The target is a DUF4170 domain-containing protein from Pseudomonadota. Its binding site spans strands, helices and nearby loops, mixing aromatic and aliphatic side chains with positively charged ones.

Target sequence: MSKSTSSPESAPQLLHLVFGGELKTLNGHEFREPDSLDVVGIFPDYPSAYAAWKSAAQRSVDNAMMRYFVVPLHRMLDFSQPTTAAT

The starting binder was an antibody Fv: VH: EVQLVESGAEVKKPGSSVKVSCMASGGTDDDYEDSWVRQAPGQGLEWMGGIINYVDFPNYAQKFQGRVTITADASTSTVYMELSSLRSEDTAVYYCARAYLDLLIDLHNINFEVWGQGTTVTVSS VL: QSALTQPASLSGSPGQSITISCSGSSSDTLLLKYVSWYQQHPGKAPKLIIYDISKRPSGVSDRLSGSKSGTTASLTISGLQAEDEADYYCSSVNLDGQVVFGGGTKLTVL

Here is the predicted structure of the unmutated complex.
Amino acid sequence: MSKSTSSPESAPQLLHLVFGGELKTLNGHEFREPDSLDVVGIFPDYPSAYAAWKSAAQRSVDNAMMRYFVVPLHRMLDFSQPTTAAT
Amino acid sequence: EVQLVESGAEVKKPGSSVKVSCMASGGTDDDYEDSWVRQAPGQGLEWMGGIINYVDFPNYAQKFQGRVTITADASTSTVYMELSSLRSEDTAVYYCARAYLDLLIDLHNINFEVWGQGTTVTVSS
Amino acid sequence: QSALTQPASLSGSPGQSITISCSGSSSDTLLLKYVSWYQQHPGKAPKLIIYDISKRPSGVSDRLSGSKSGTTASLTISGLQAEDEADYYCSSVNLDGQVVFGGGTKLTVL
């Protein structure tokens, strides 16, 4: 069953983006090739994003410089919350 | 500045359960993962599991899967750990610990920045 | 799956430098991609002293430094002082997304 189907109508959507790329240094946040990032996808909830993150990290295990992130996009789409609290 | 304050010491019998609480004071709007880490007498640190503050999706260490339950109550800023089917080897100090998360959550890079004072759980006949 | 291996104990004299190793298994190449270090004095909760391989939290002495080469991370303490006598733990996240601690190193300052 695809995670592209909607959540139950009564549950809030907690959209998360998963993406990654090869870092210039492991303790920095600059990507070696920012035009070639691996955008894994946008997921409807954290459990599905976590599964995608884990799969991407495991697939890239041979590259020590690859780093994947989970981004809680739902906070940027929630107009009822202060956006400055996310930073 | 956040402080994590844990519930008091517990003495339990084998086969029972214990539920330890960890209340955060000085709250924040940052995202974080609260985890439980235990330490048996004279032994090292052992991660039991953790939970991110805005989702009900705990991640458990395989050793404790099926015996541990971690929950959070956002309204009271409290995280709980319940360990069932207690044995004498579960005698330990149980710490709660908080890892703050960036806007970009890096699950490979978890750093426990704040620790509770520890809760001693003694399991004896 | 894989564990983090540390020497059980080390000792040094005041003013010397010591290095505590933390080795991951070759079978878990994600282990030690990032590493953190914790210091624990007797009867106290652990304290984060190194994160993100080599970064120090605010308030941690620059005598403490972290590094990594291959599957081995190192914590170096220069200019040993009596207050450095403690247990030290490395920590990382494994292939299954679980936090792992090393077995710990008891550092004695003689």

Every structure here was modeled, and every verdict on binding is a prediction drawn from the modeled interface, not a measurement. Numbering runs sequentially along each chain rather than by an antibody scheme. Binder residues are marked heavy or light, and unmarked residues belong to the target.

## Heavy H108Q

The binder was first modified through heavy H108Q, and its predicted affinity rose. In CDR-H3, the histidine had rested against W53. Glutamine kept that contact and also hydrogen-bonded to R67, while light Y34 lost its own bond to that arginine. A flexible amide may have bridged the aromatic and charged neighbors more easily than a ring. This variant became the parent sequence, the base for further substitutions.

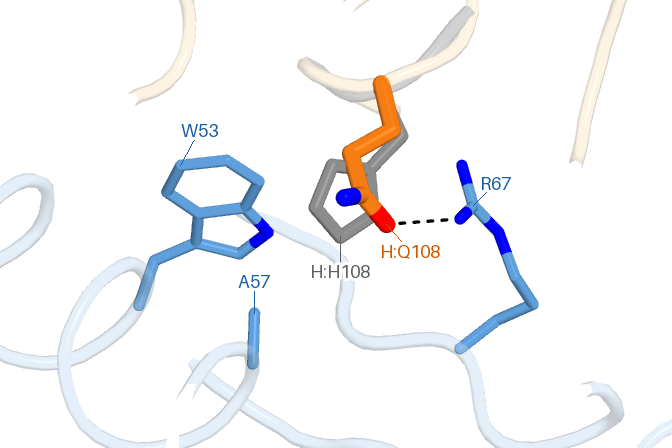
Heavy H108Q is shown with the old side chain in gray, the new one in orange, and target W53, A57 and R67 in blue. Dashes in these pictures mark polar contacts in a single prediction; the text counts only contacts that most of the models share.

## Light L30R

Light L30R left the binder about as potent as the parent sequence in the prediction. This CDR-L1 position traded nonpolar contacts with V61 and A64 for a salt bridge to D62. The exchange may simply have been an even one, and it was not adopted.

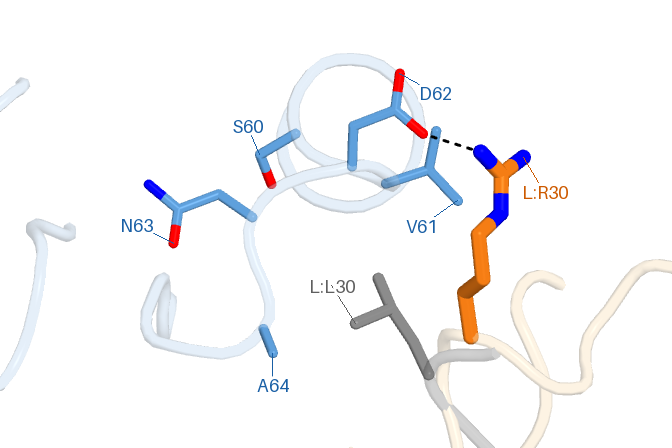
Light L30R is shown beside target V61, D62 and A64.

## Heavy D102G

Set against the parent sequence, heavy D102G had superior predicted binding. Neither residue made steady contact with the target, so contacts did not explain the gain. Glycine may have let CDR-H3 adopt a more comfortable backbone shape. The substitution was kept.

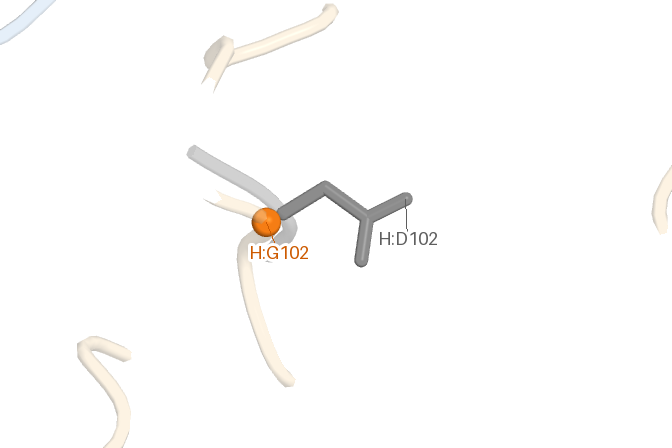
Heavy D102G is shown with no target residue close enough to draw.

## Heavy L107P/light L30R

With heavy L107P/light L30R, modeled affinity went up. In CDR-H3, proline retained the leucine's contacts with Y50 and W53 and added V70, while the light-chain arginine lay against V61, as its predecessor had. Elsewhere, light K55 gained a hydrogen bond to the N27 backbone, and heavy Q108 lost its bond to R67.

Proline stiffens a loop and sits well against aromatic rings. It was the likelier contributor, since light L30R had been neutral on an earlier parent, but it was not tested alone. Both substitutions were carried forward.

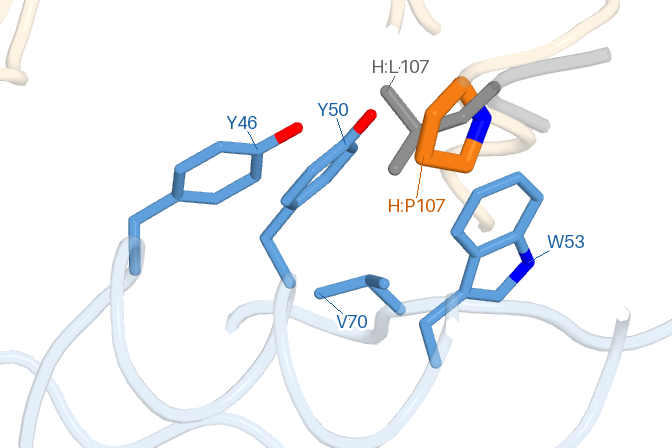
Heavy L107P is shown among target Y46, Y50, W53 and V70.

## Heavy D29W

Heavy D29W was predicted to make the binder more potent. This CDR-H1 position had no stable target contact before or after. Elsewhere, heavy F57 picked up Y46 and heavy L103 picked up R75, while heavy Y54 stopped leaning on H16, so the benefit may have been indirect. The tryptophan joined the parent sequence.

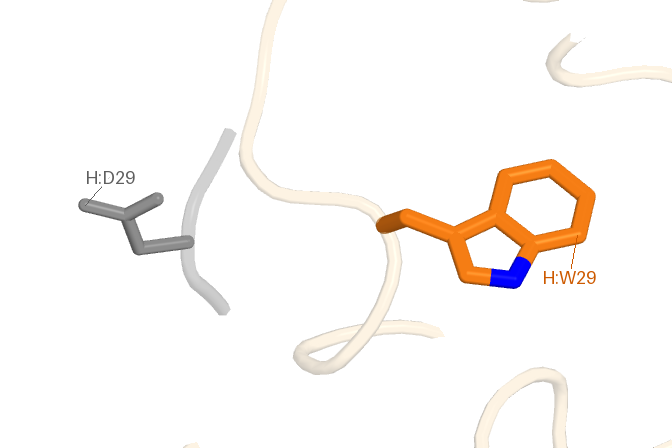
Heavy D29W is shown with the old binder laid onto the new pose and no target residue near enough to draw.

## Heavy D106F

Compared with the new parent, heavy D106F was inferior in computed binding. The CDR-H3 aspartate had lain against R67 and F69 and formed a salt bridge with the arginine. Phenylalanine touched both and added W53, but could not pair with the charge. Light K33 also ended up near R67, positive beside positive. The extra aromatic contact apparently did not cover these costs, and the variant was dropped.

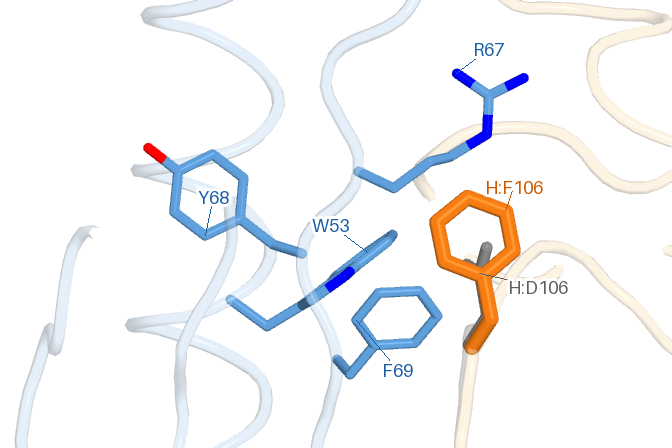
Heavy D106F is shown with target W53, R67 and F69.

## Heavy D31Q/D106E

When the binder was modified through heavy D31Q/D106E, its predicted affinity fell. In CDR-H1, glutamine gave up the salt bridge to R75 and only grazed it. The CDR-H3 glutamate preserved the R67 bridge and the F69 contact, but light Y34 lost its hold on L26. The missing charge, the longer acid or both could have been responsible. Neither was kept.

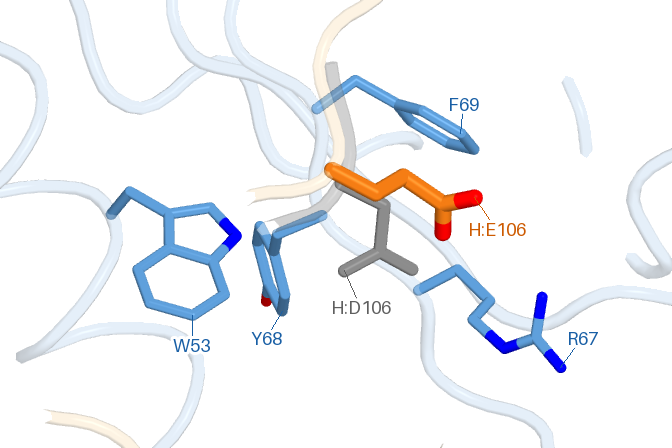
Heavy D106E is shown near target W53, R67 and F69.

## Heavy G102I/I105L

Heavy G102I/I105L rendered the binder far less potent in the model. The new isoleucine at heavy 102 found no lasting partner. Leucine at heavy 105 maintained the backbone hydrogen bond with V70 but lost the side-chain fit against V70 and P72. The salt bridge from heavy D106 to R67 also disappeared, suggesting a wider disturbance of CDR-H3 that either substitution might have caused. The parent stood.

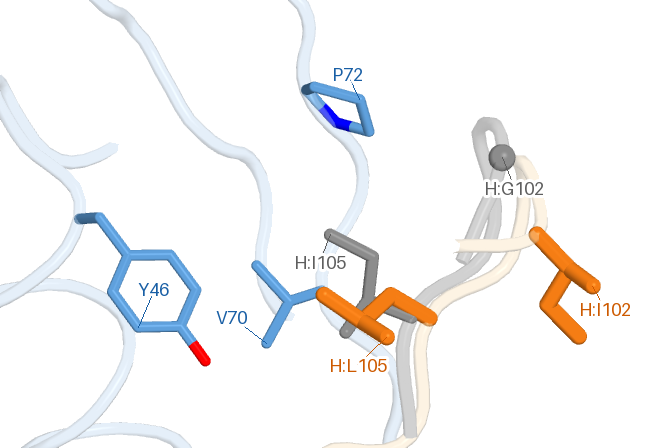
Heavy G102I/I105L is shown with target Y46, V70 and P72.

## Heavy I52L/I105F

The heavy I52L/I105F variant was predicted to bind less well than the parent sequence. In CDR-H2, leucine met Y46 just as isoleucine had. Phenylalanine at heavy 105 kept its interactions with V70 but touched Y46 in place of P72. Isoleucine's compact, branched shape may suit that strand better, although the paired change left the cause uncertain. Both were set aside.

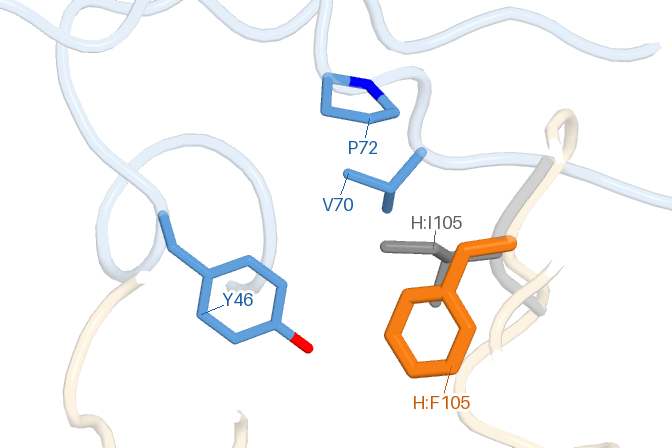
Heavy I105F is shown beside target Y46, V70 and P72.

## Heavy F57Y/P107Q

With heavy F57Y/P107Q, computed affinity dropped. The CDR-H2 tyrosine reproduced the phenylalanine's contacts with Y46 and P47. Glutamine still reached Y50 and W53 but no longer V70. Losing proline's rigidity and fit was a plausible cause, though the added hydroxyl could not be ruled out. The parent was retained.

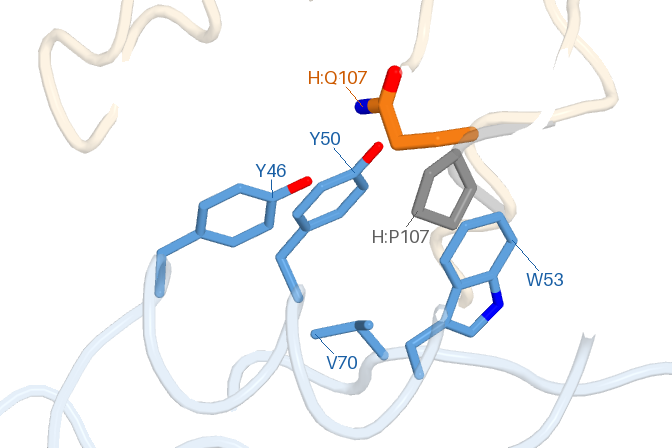
Heavy P107Q is shown among target Y46, Y50, W53 and V70.

## Heavy D56G

Heavy D56G left predicted potency about the same. Neither residue at this CDR-H2 position engaged the target consistently. Light R30 gained a hydrogen bond to the S60 backbone and heavy F57 slipped off Y46, shifts that may have offset each other. The glycine was not kept.

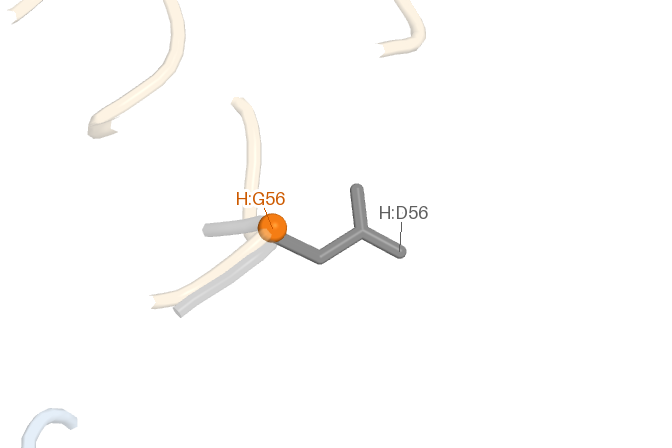
Heavy D56G is shown with no target residue within drawing range.

## Light G97F

Set against the parent sequence, light G97F was about equal in modeled binding. In CDR-L3, glycine had only brushed Y50, whereas phenylalanine settled against W53, K54 and Q58. However, light D96 lost its salt bridge to K54 and heavy P107 lost V70. The new surface seemed to come at the expense of existing contacts, and the parent stayed unchanged.

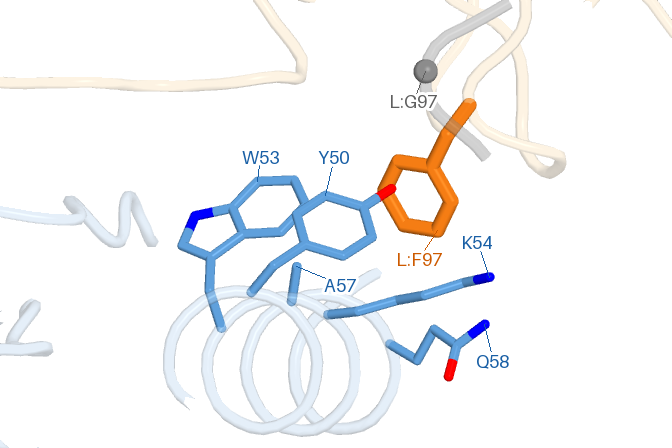
Light G97F is shown with target Y50, W53, K54 and Q58.

## Light K33I

The binder was modified through light K33I, and its predicted affinity held steady. The CDR-L1 lysine had touched L26 and hydrogen-bonded to the M66 backbone. Isoleucine lost that bond but lay against both L26 and R67. Heavy Q108 regained its bond to R67, perhaps compensating as other CDR-H3 contacts loosened. The substitution was not carried forward.

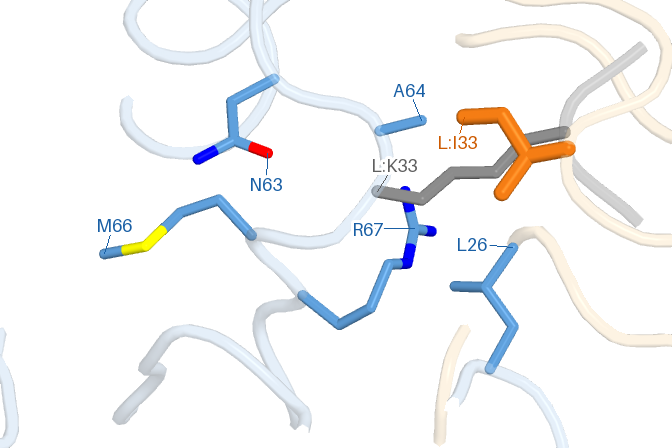
Light K33I is shown near target L26, M66 and R67.

## Heavy D31E/D106M

Heavy D31E/D106M was predicted to make the binder far less potent. Despite its negative charge, glutamate failed to hold R75. Methionine kept only F69, leaving R67 without its salt bridge and close to light K33. Losing both arginine pairings probably explained the size of the drop, though their shares could not be separated. The pair was discarded.

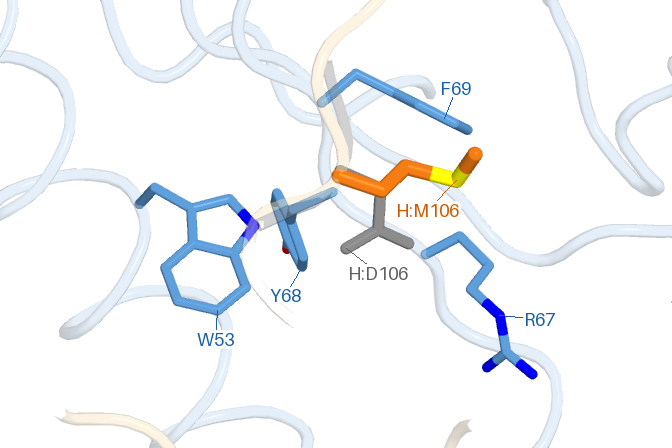
Heavy D106M is shown with target W53, R67 and F69.

## Light Y34L

In computed binding, light Y34L was hard to distinguish from the parent sequence. The CDR-L1 tyrosine had rested on L26 and R67 and hydrogen-bonded to both, to L26 through its backbone. Leucine merely skimmed them and N27. The contacts did not explain why so much could be lost at no clear cost. Tyrosine stayed.

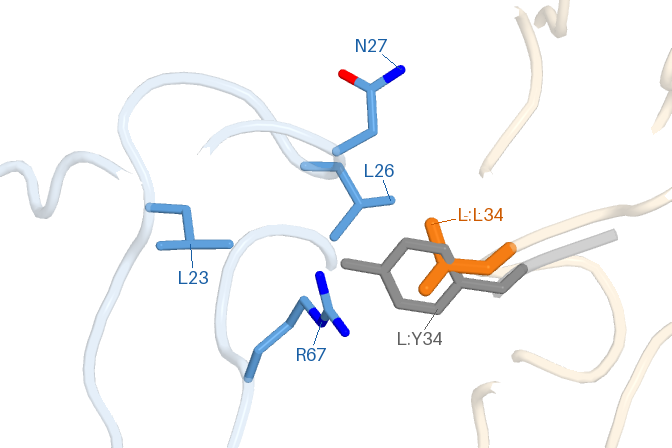
Light Y34L is shown beside target L23, L26, N27 and R67.

## Heavy G102Y

With heavy G102Y, predicted affinity fell sharply. Glycine had lightly touched P72 and R75, while tyrosine made no steady contact. Heavy L103 came away from R75, and heavy D106 lost its salt bridge to R67, as in the variant containing heavy G102I. Here a single substitution was enough, suggesting that bulk at this position distorts CDR-H3. The glycine remained.

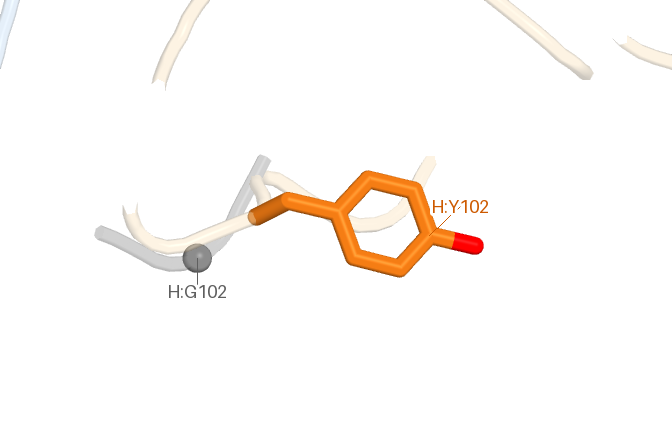
Heavy G102Y is shown with no target residue close enough to include.

## The resulting design

The best design carried heavy D29W/D102G/L107P/H108Q and light L30R, and was predicted to bind far better than the start, with a confidently modeled interface.

Its sequence: VH: EVQLVESGAEVKKPGSSVKVSCMASGGTWDDYEDSWVRQAPGQGLEWMGGIINYVDFPNYAQKFQGRVTITADASTSTVYMELSSLRSEDTAVYYCARAYLGLLIDPQNINFEVWGQGTTVTVSS VL: QSALTQPASLSGSPGQSITISCSGSSSDTRLLKYVSWYQQHPGKAPKLIIYDISKRPSGVSDRLSGSKSGTTASLTISGLQAEDEADYYCSSVNLDGQVVFGGGTKLTVL

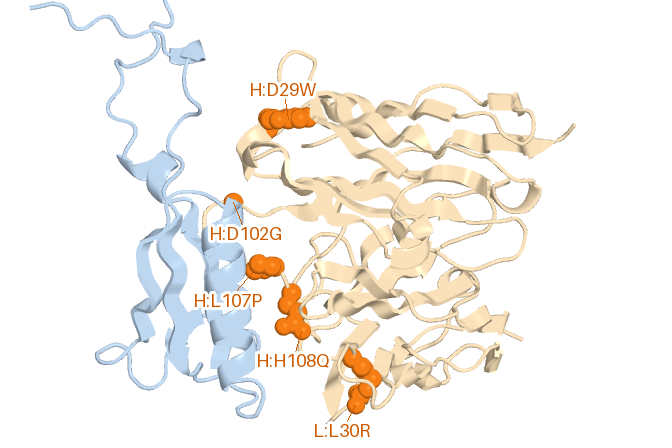
The whole complex is shown with the target in pale blue, the binder in pale orange and the side chains that differ from the start as orange spheres.

## What this target wants

The predictions favor an interface centered on CDR-H3. Heavy L104 covers F19 and F69, heavy I105 pairs with the V70 backbone and fits against P72, and proline at heavy 107 meets Y50, W53 and V70. Glutamine is preferred to histidine at heavy 108. Around this core, aspartates at heavy 106 and 31 pair with R67 and R75, and nonpolar CDR-H2 side chains cover Y46.

They also favor two residues with little or no direct contact: glycine at heavy 102 and tryptophan over aspartate at heavy 29. The tested light-chain positions were more tolerant, with no single substitution clearly moving predicted binding.

The models argue against bulk at heavy 102, a hydrophobic replacement for heavy D106, and trading a salt bridge for more surface. Replacing heavy D31, I105 or P107 also looks risky, although that evidence came only from paired substitutions.